# Substitutions in a minibinder against a nucleoside-diphosphate-sugar epimerase

The target is a nucleoside-diphosphate-sugar epimerase: MTTEQDAPSAASPRIASEEAAAAAASRGVRAIVIRLPPSVHGDGDHGFVPLLIGIARAKGLSVYAGEGGNLWAAVHRLDAARLYRLALEKGKAGIRYHGVAEEGVRFREIAEVISRRLNVPVVSKSPEEAAVHFGWIAYFAAMDNLASSKRTREELGWKGADIDRPVYFGG

The starting minibinder is: PPRVEVVLIVDWDDFPDAPLISAYRKVDGRVELVRLIEFPPSPASEAALAQHLSIEPELFRLLREDR

This is the structural model for those sequences.
Amino acid sequence: MTTEQDAPSAASPRIASEEAAAAAASRGVRAIVIRLPPSVHGDGDHGFVPLLIGIARAKGLSVYAGEGGNLWAAVHRLDAARLYRLALEKGKAGIRYHGVAEEGVRFREIAEVISRRLNVPVVSKSPEEAAVHFGWIAYFAAMDNLASSKRTREELGWKGADIDRPVYFGG
Amino acid sequence: PPRVEVVLIVDWDDFPDAPLISAYRKVDGRVELVRLIEFPPSPASEAALAQHLSIEPELFRLLREDR
Repeated sequence: MTTEQDAPSAASPRIASEEAAAAAASRGVRAIVIRLPPSVHGDGDHGFVPLLIGIARAKGLSVYAGEGGNLWAAVHRLDAARLYRLALEKGKAGIRYHGVAEEGVRFREIAEVISRRLNVPVVSKSPEEAAVHFGWIAYFAAMDNLASSKRTREELGWKGADIDRPVYFGG
Repeated sequence: PPRVEVVLIVDWDDFPDAPLISAYRKVDGRVELVRLIEFPPSPASEAALAQHLSIEPELFRLLREDR
């Protein structure tokens, strides 16, 4: 479980955000950092869900590895937008906030929603076969990514999933 | 001349080298967008800017309420 207090590591490629925050701080500017989870969803989102939809559409099936029990943290893009406003109004300099509404959604559930909306089969594959299916995002499609937004909710009054979530769909 | 008082830095696991940076000032207790800043520029940064603008409707309403 990743919390807002966890420091970035050399294996975590978030150095650009830390450099931008430091540059702002050196000029006396309040820097607010918001980290978004791998599943940001809703019309016009960006992140891994549109890539999953694109792969499923192009290949004609939606895939998960093994039992598909790996977990992805998630947020609807409109809930994230409410967090941006709260952070600008009440956020503290040098504090990282997490835009996580759901701490873990089973990847199989994501794959099943994609299957229904695109009208393609959903299929379990071995980890090796799933890696071929997903290509460069295979690592992320198989990872277990639990994240917490406890600090964000407590400090900013952000409610997380306050909007009825539309089904994952890329059109 | 507009001074930047707050920056909002949004990052993602899938775009770690291209955070979206937006800069704001306060006018009479309200935040006003001064500019968008990328770090660094790239085709991914341009796509992220377009998404950033589309996913912050509440922020743009706040910036426009007092014109």

Every structure and every change in binding described here is a computed prediction, not a measurement.

## 1. Glu5Phe and Glu58Arg

How would you rate Glu5Phe with Glu58Arg as a change to the binder? Very harmful, by prediction.

Binder Glu5 makes a backbone hydrogen bond with target Arg30, while binder Glu58, on the helix, has no steady partner. The variant trades two acids for an aromatic ring and a positive charge, and it cannot be placed reliably on the target. The old contacts do not explain so large a loss.

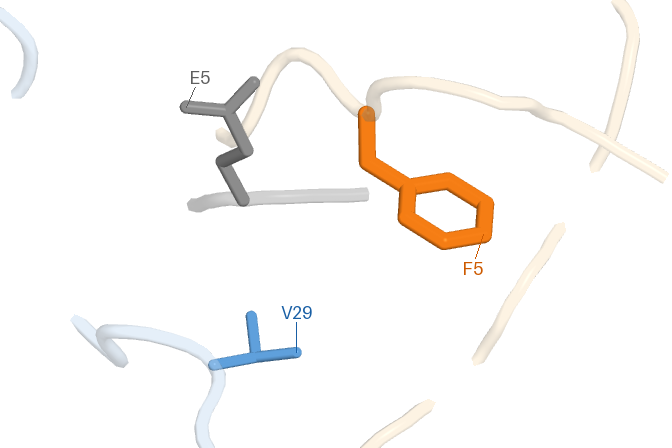
Glu5Phe is laid onto the earlier pose near target Val29, with the old side chain gray, the new one orange and the target blue. Throughout, dashed lines are the polar contacts of just the one model drawn; only those that persist from model to model count as bonds in the text.

## 2. Pro16Gly and Ser54Arg

Would Pro16Gly with Ser54Arg bind any differently from the current lead? Yes, it is predicted to bind more weakly.

Binder Pro16 lies in a loop that only grazes the target, and the backbone of binder Ser54 hydrogen-bonds to target Arg77. No dependable pose emerges for the variant. Glycine may loosen the loop, or the new arginine may repel target Arg77.

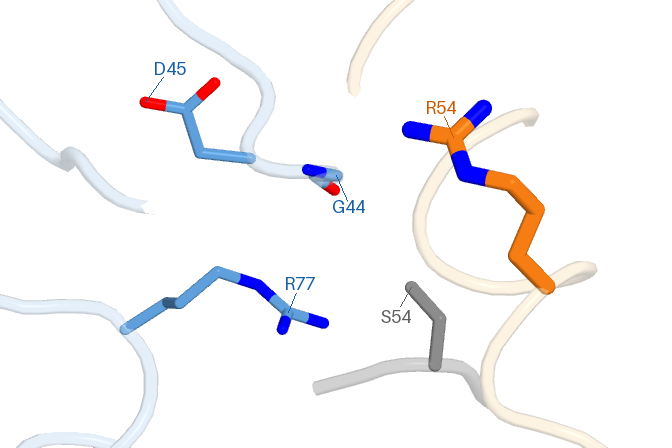
Ser54Arg is laid onto the earlier pose beside target Gly44, Asp45 and Arg77.

## 3. Val10Pro, Asp17Thr and Phe39Tyr

Take Val10Pro, Asp17Thr and Phe39Tyr: if a colleague guesses poorer binding, do you agree? The prediction does, with a plain loss.

Binder Val10, in the first strand, rests against target Leu36 and Tyr84, while the other two positions lie in loops near target Ala16. The variant's placement is uncertain. Proline is a reasonable suspect, since it fits poorly in a strand, and this strand pairs with the target's backbone.

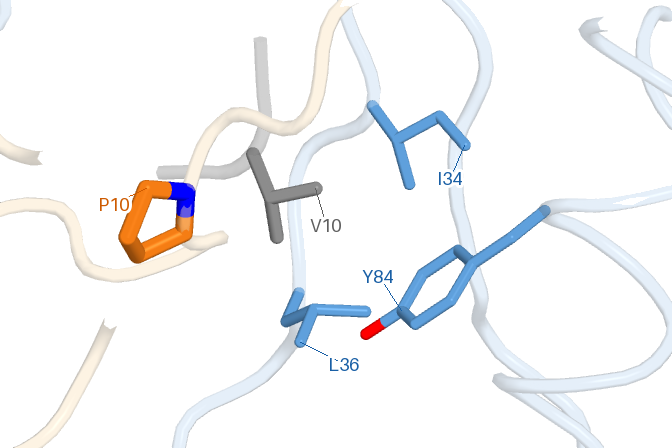
Val10Pro is laid onto the earlier pose with target Ile34, Leu36 and Tyr84.

## 4. Tyr24Gln

What binding outcome do you expect from Tyr24Gln? Greatly diminished binding is predicted.

Binder Tyr24 reaches from the second strand to target Leu88. With glutamine there, the complex has no trustworthy arrangement. This substitution comes alone, so the loss belongs to it: a flexible polar amide probably cannot cover the leucine, or support the binder's fold, as a broad ring can.

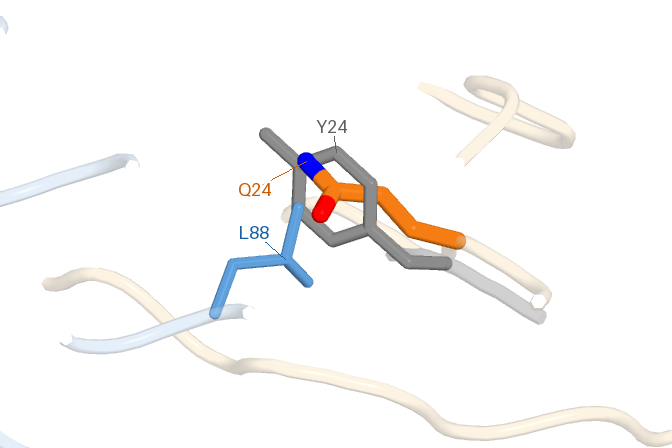
Tyr24Gln is shown beside target Leu88.

## 5. Val4Thr, Val7Ile and Leu8Glu

Could you say whether Val4Thr, Val7Ile and Leu8Glu together favor binding? No, they are computed to be unfavorable.

Binder Val4 skims target Val29, and binder Val7 lies against target Val29 and Ala31. Binder Leu8 nestles among target Ile32, Ile34 and Tyr84. The variant finds no reliable pose. Burying a charge in that hydrophobic patch seems the likeliest cost, although Leu8Glu is not tested alone.

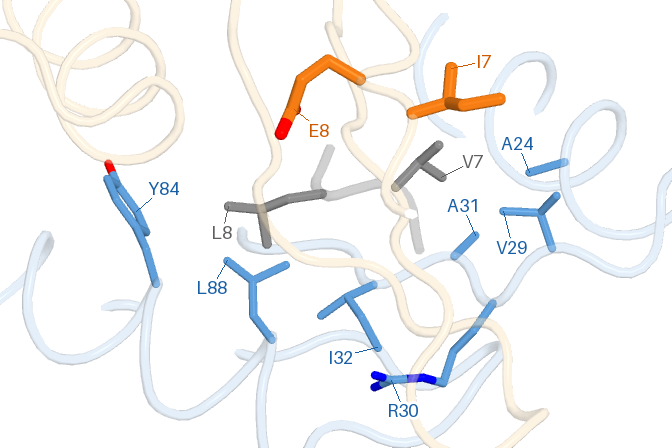
Val7Ile and Leu8Glu are laid onto the earlier pose near target Val29, Ala31, Ile32, Tyr84 and Leu88.

## 6. Val10Pro and Pro16Met

How do you rate Val10Pro with Pro16Met? Most likely very harmful to predicted binding.

The binder again gives up the valine that meets target Leu36 and Tyr84, along with a loop proline at the fringe of the interface, and again it cannot be placed with confidence. Two losses sharing Val10Pro strengthen the inference that the strand needs a regular backbone.

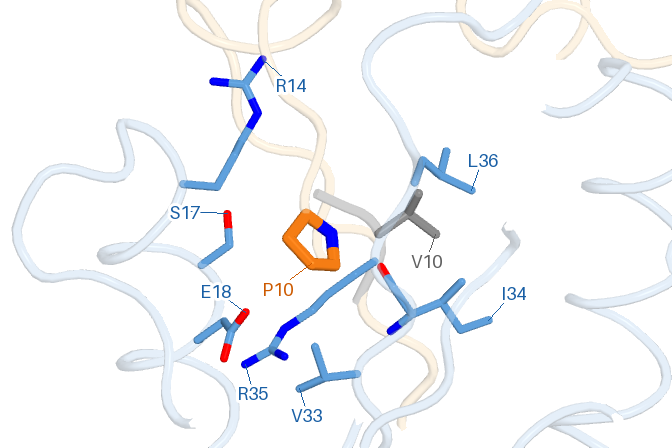
Val10Pro is shown with target Val33, Ile34, Arg35 and Leu36.

## 7. Asp11Glu and Pro19Val

Would Asp11Glu with Pro19Val change how the binder holds the target? Yes, it is predicted to bind far more strongly, and this variant becomes the current lead.

Binder Asp11, at the end of the first strand, forms salt bridges with target Arg14 and Arg35. The longer glutamate bridges to target Arg96 instead and lies along target Val33 and Arg35, keeping the hydrogen bonds to target Ser17, Ile34 and Leu36. In the loop, binder Val19 retains proline's contact with target Ala16 and adds target Ser17. Binder Val10 loses touch with target Tyr84. Extra reach and closer loop packing may both contribute to the gain.

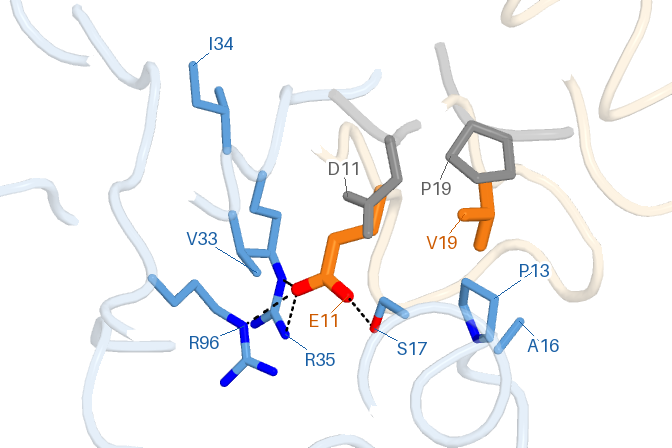
Asp11Glu and Pro19Val are shown with target Ala16, Ser17, Val33, Arg35 and Arg96.

## 8. Asp13Glu and Tyr24Glu

Given Asp13Glu with Tyr24Glu, would you side with a colleague who bets on poorer binding? The prediction sides with your colleague, by a wide margin.

In the current lead, binder Asp13 forms a salt bridge from its loop to target Arg35, and binder Tyr24 still covers target Leu88. The variant has no credible pose. Since Tyr24Gln alone is so costly, replacing the ring with an acid is the stronger suspect.

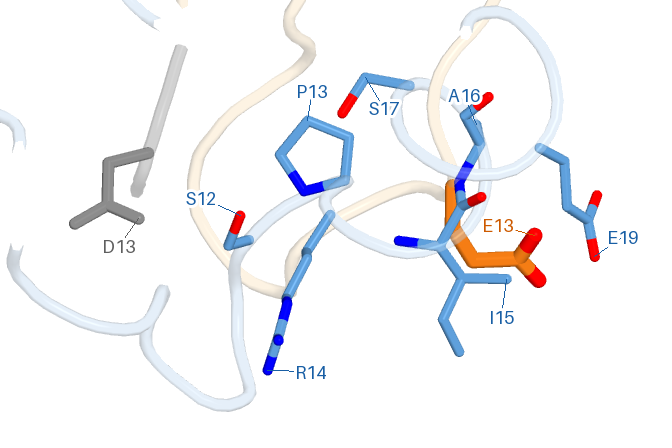
Asp13Glu is laid onto the earlier pose near target Arg14, Ala16 and Ser17.

## 9. Asp13Arg, Asp14Met and Ala50His

What should we expect of Asp13Arg, Asp14Met and Ala50His? Sharply diminished binding, as modelled.

The binder settles into a different pose. Its residue 13 leaves target Arg35 for a salt bridge with target Asp45, and its residue 14 moves from target Met143 to a patch including target Arg35, Leu36 and Pro37. Binder residue 50 loses target His46 and only brushes target Ala16. Charge reversal beside an arginine may drive the shift, and new contacts evidently need not mean a better interface.

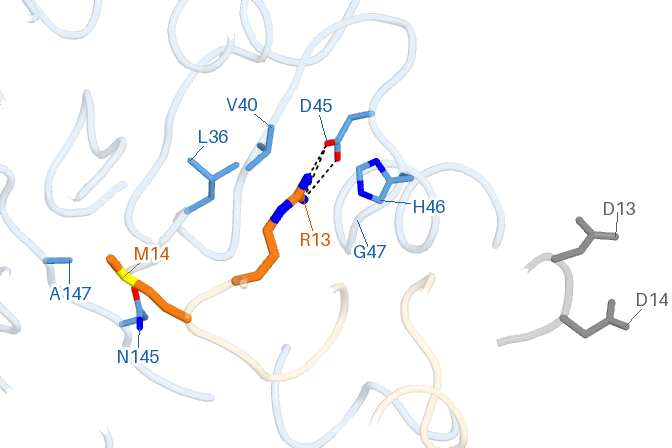
Asp14Met and Asp13Arg appear near target Leu36, Val40, Asp45 and Asn145, with the old binder laid onto the new pose.

## 10. Phe15Met, Ala44Glu and Pro57Arg

May I ask whether Phe15Met, Ala44Glu and Pro57Arg make a favorable set? Yes, predicted binding improves, and all three pass into the current lead.

Binder Met15 meets target Phe48 and Phe140, as the phenylalanine does. On the helix, binder Ala44 hardly reaches the target, whereas Glu44 leans on target Phe140. Binder residue 57 has no steady partner either way. Elsewhere, binder Asp13 gains a backbone hydrogen bond with target Leu36, and binder Asp14 gains target Pro38 and Phe48, while binder Gln51 and Ser54 lose contacts. The benefit may come from this resettling, but no single substitution can claim it.

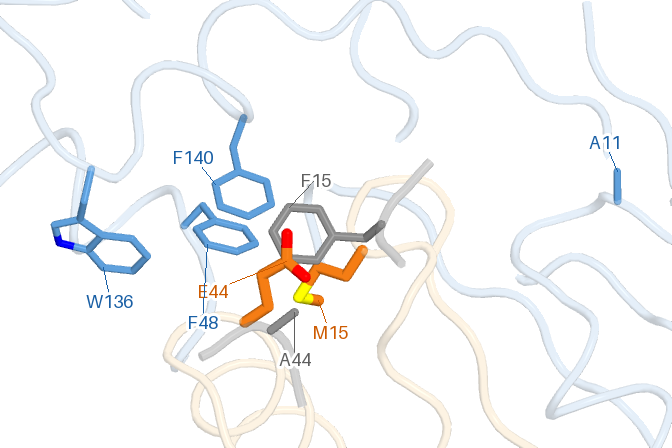
Phe15Met and Ala44Glu are shown with target Phe48, Trp136 and Phe140.

## 11. Asp17Leu, Glu58Gln and Leu63Lys

What rating would you give Asp17Leu, Glu58Gln and Leu63Lys? Very harmful, according to the prediction.

Binder Glu58 now has a salt bridge with target Arg77. Glutamine keeps the packing against target Arg77 and Leu78 but lacks the charge. Binder Leu63 rests on target Arg85, which lysine scarcely reaches, perhaps through repulsion. Binder residue 17 stays peripheral, though nearby loop contacts shift and binder Asp13 loses its backbone bond. A less acidic helix plausibly suits these arginines poorly.

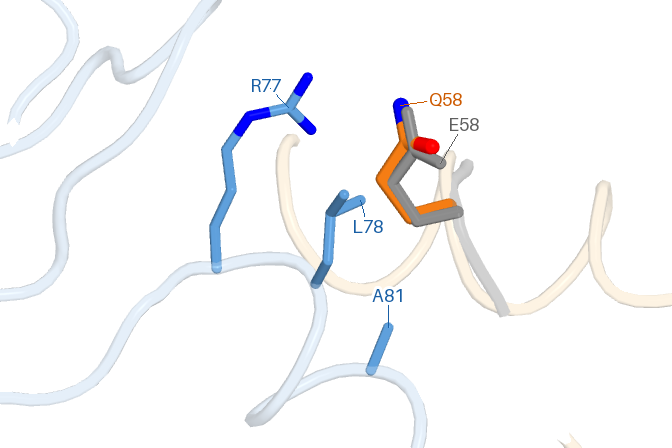
Glu58Gln is shown with target Arg77, Leu78 and Ala81.

## 12. Val4Ile

Would Val4Ile make any difference to binding? Essentially none is predicted, so the current lead stays.

Either side chain, just ahead of the binder's first strand, only grazes target Val29. Binder Glu44 slips off target Phe140 without evident cost. An extra carbon at this edge seems to have little to grip.

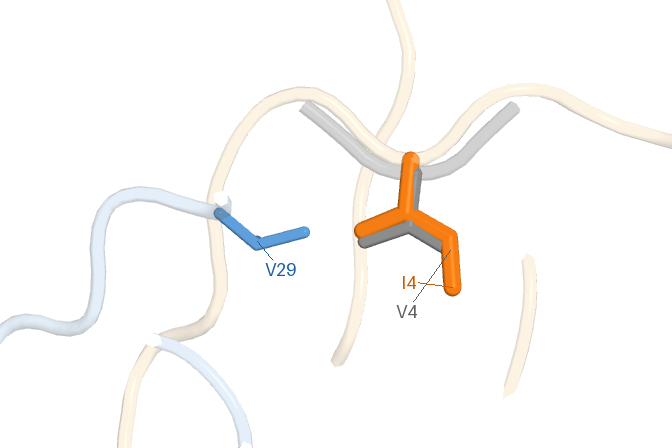
Val4Ile is shown beside target Val29.

## 13. Val10Leu, Asp13Glu and Leu62Met

Consider Val10Leu, Asp13Glu and Leu62Met: does a colleague's guess of poorer binding hold? No, predicted binding is comparable, and the set is not kept.

Binder Leu10 contacts target Ile34 and Tyr84 in place of Leu36, and binder Met62 keeps leucine's contacts with target Ala81 and Arg82. Binder Glu13 retains the backbone bond to target Leu36 and hydrogen-bonds to target Asn145, but drops the salt bridges to target Arg14 and Arg35. Its tolerance here points further toward Tyr24Glu as the trouble in variant 8.

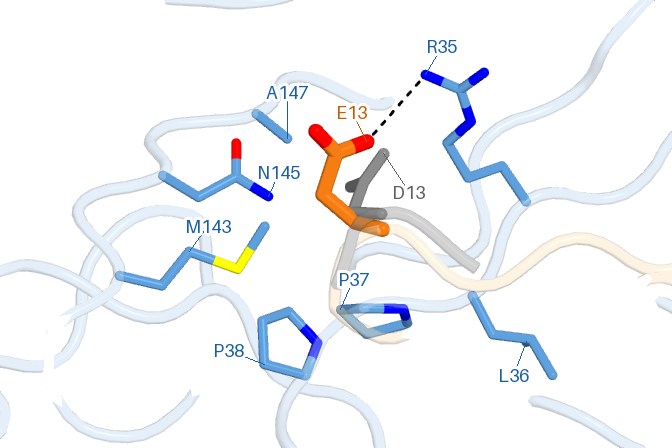
Asp13Glu is shown with target Arg35, Leu36, Pro38 and Asn145.

## 14. Arg57Phe and Leu59Pro

What is the expected outcome of Arg57Phe with Leu59Pro? Predicted binding falls steeply.

Binder Leu59 sits against target Tyr84, Arg85 and Leu88, whereas proline makes only glancing contact with that arginine. Binder Phe57 finds target Tyr84, where Arg57 has no steady partner, but contacts with target Phe48 and Trp136 disappear. Proline probably distorts the helix as well as removing hydrophobic packing.

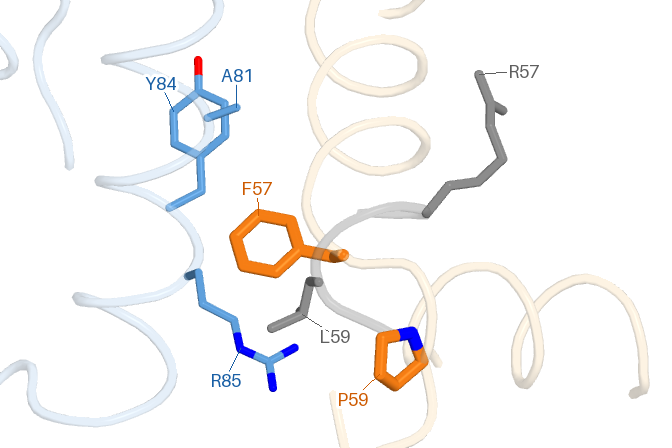
Leu59Pro and Arg57Phe appear near target Ala81, Tyr84 and Arg85, with the old binder laid onto the new pose.

## 15. Met15Arg, Ile21Leu and Glu44Asp

Can you tell whether Met15Arg, Ile21Leu and Glu44Asp are favorable together? They are predicted to be neutral, and are not carried forward.

Binder Arg15 gives up methionine's contacts with target Phe48 and Phe140, and the shorter binder Asp44 no longer reaches target Phe140. In the second strand, leucine meets target Ala20 just as isoleucine does. These contacts with the target's aromatic patch therefore appear dispensable.

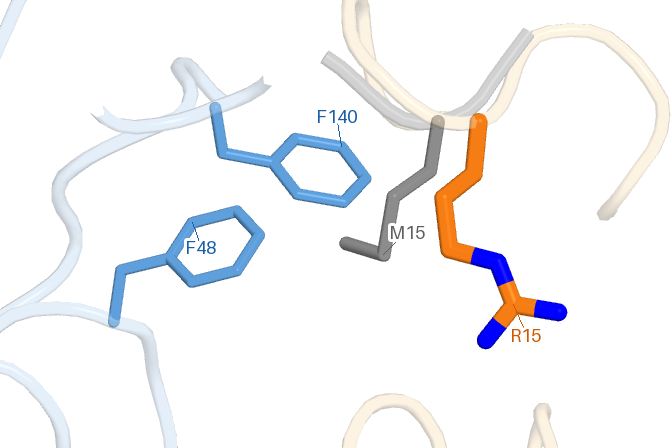
Met15Arg is shown with target Phe48 and Phe140.

## 16. Ala50Lys

How would you rate Ala50Lys? Most likely neutral for predicted binding, leaving the current lead in place.

Both side chains contact target His46 from the binder's helix, while the binder's loop sheds contacts with target Phe48 and Pro13. The site presumably leaves room for lysine's charged tip to stay in water.

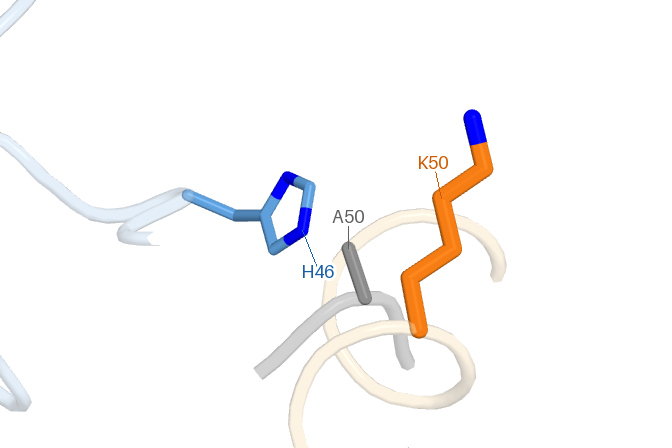
Ala50Lys is shown beside target His46.

## 17. Asp13Pro

Would Asp13Pro bind any differently from the current lead? Yes, more strongly by prediction, and it takes over as the current lead.

Binder Asp13 has salt bridges with target Arg14 and Arg35 and a backbone bond with target Leu36. Proline surrenders these, stays against target Arg35 and Asn145, and adds target Met143. Binder Trp12 gains target Phe48, and binder Glu11 and Val19 settle onto target Ser17, although the glutamate loses target Arg14. This proline sits in a loop, where its rigidity may fix a useful shape without breaking a strand or helix.

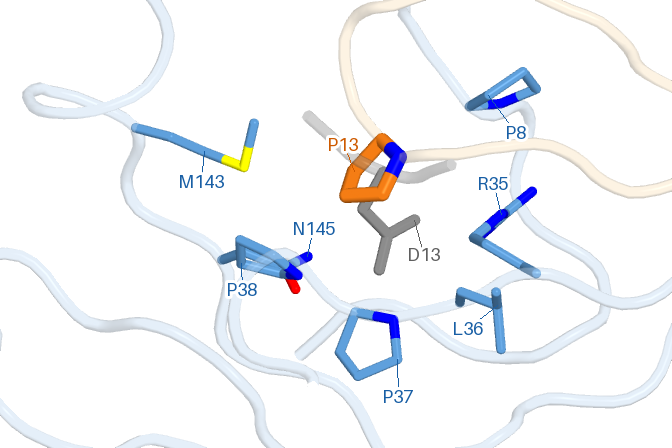
Asp13Pro is shown with target Arg35, Leu36, Met143 and Asn145.

## 18. Arg57Lys and Leu59Tyr

For Arg57Lys with Leu59Tyr, would you join a colleague in guessing poorer binding? Computed binding is in fact comparable, and neither substitution is kept.

Binder Tyr59 covers target Tyr84, Arg85 and Leu88 as leucine does, though binder Leu8 loses target Leu88. Binder Lys57 forgoes only a faint contact with target His46. Set beside variant 14, this suggests that position 59 accepts different bulky residues provided they suit a helix.

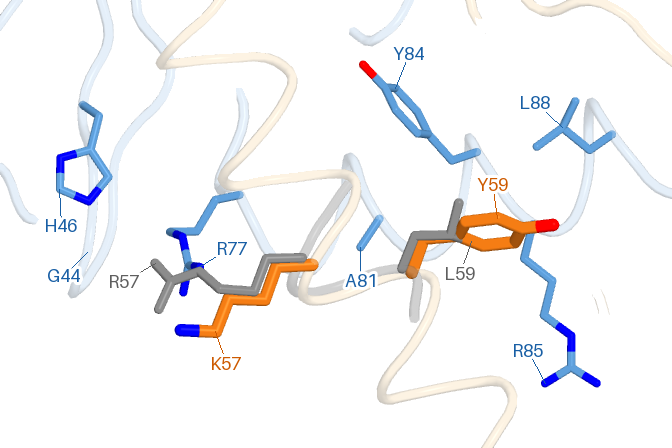
Leu59Tyr and Arg57Lys are shown with target His46, Tyr84, Arg85 and Leu88.

## What does this target want from a binder?

The best design is variant 17, which carries Asp11Glu, Asp13Pro, Phe15Met, Pro19Val, Ala44Glu and Pro57Arg and is predicted to bind far better than the start.

Its sequence is: PPRVEVVLIVEWPDMPDAVLISAYRKVDGRVELVRLIEFPPSPESEAALAQHLSIERELFRLLREDR

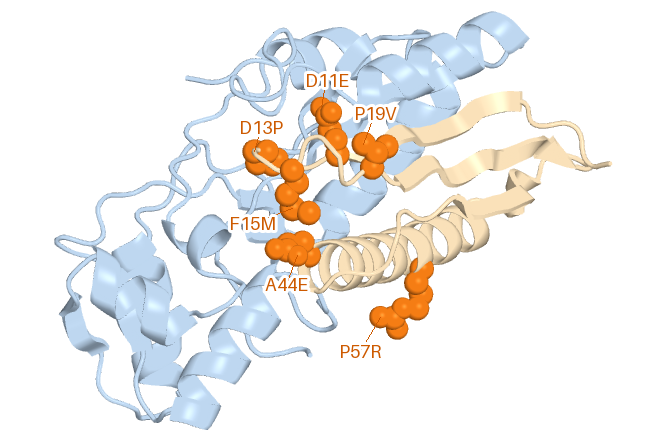
The final complex shows the target in pale blue and the binder in pale orange, with side chains that differ from the start as orange spheres.

The predictions favor a regular first strand, in which binder residues 7, 9 and 11 pair with the target backbone from Arg30 to Leu36. They favor hydrophobic side chains at binder positions 8 and 10, tyrosine at 24, and leucine or tyrosine at 59, together covering target Ile32, Ile34, Leu36, Tyr84 and Leu88.

Around that core, they favor acids facing the target's arginines: binder Glu11 toward target Arg35 and Arg96, binder Glu58 toward target Arg77, and the untested binder Asp66 toward target Arg85. In the binder's loop, Pro13 helps as a single substitution, whereas Val19 shares its gain with Glu11. Binder positions 4, 15, 44 and 50 appear more forgiving.

The predictions argue against a polar replacement for binder Tyr24. Less directly, since the evidence comes from combined substitutions, they also argue against a charge at binder position 8, positive charges facing the target's arginines, and proline within the pairing strand or at position 59 of the helix.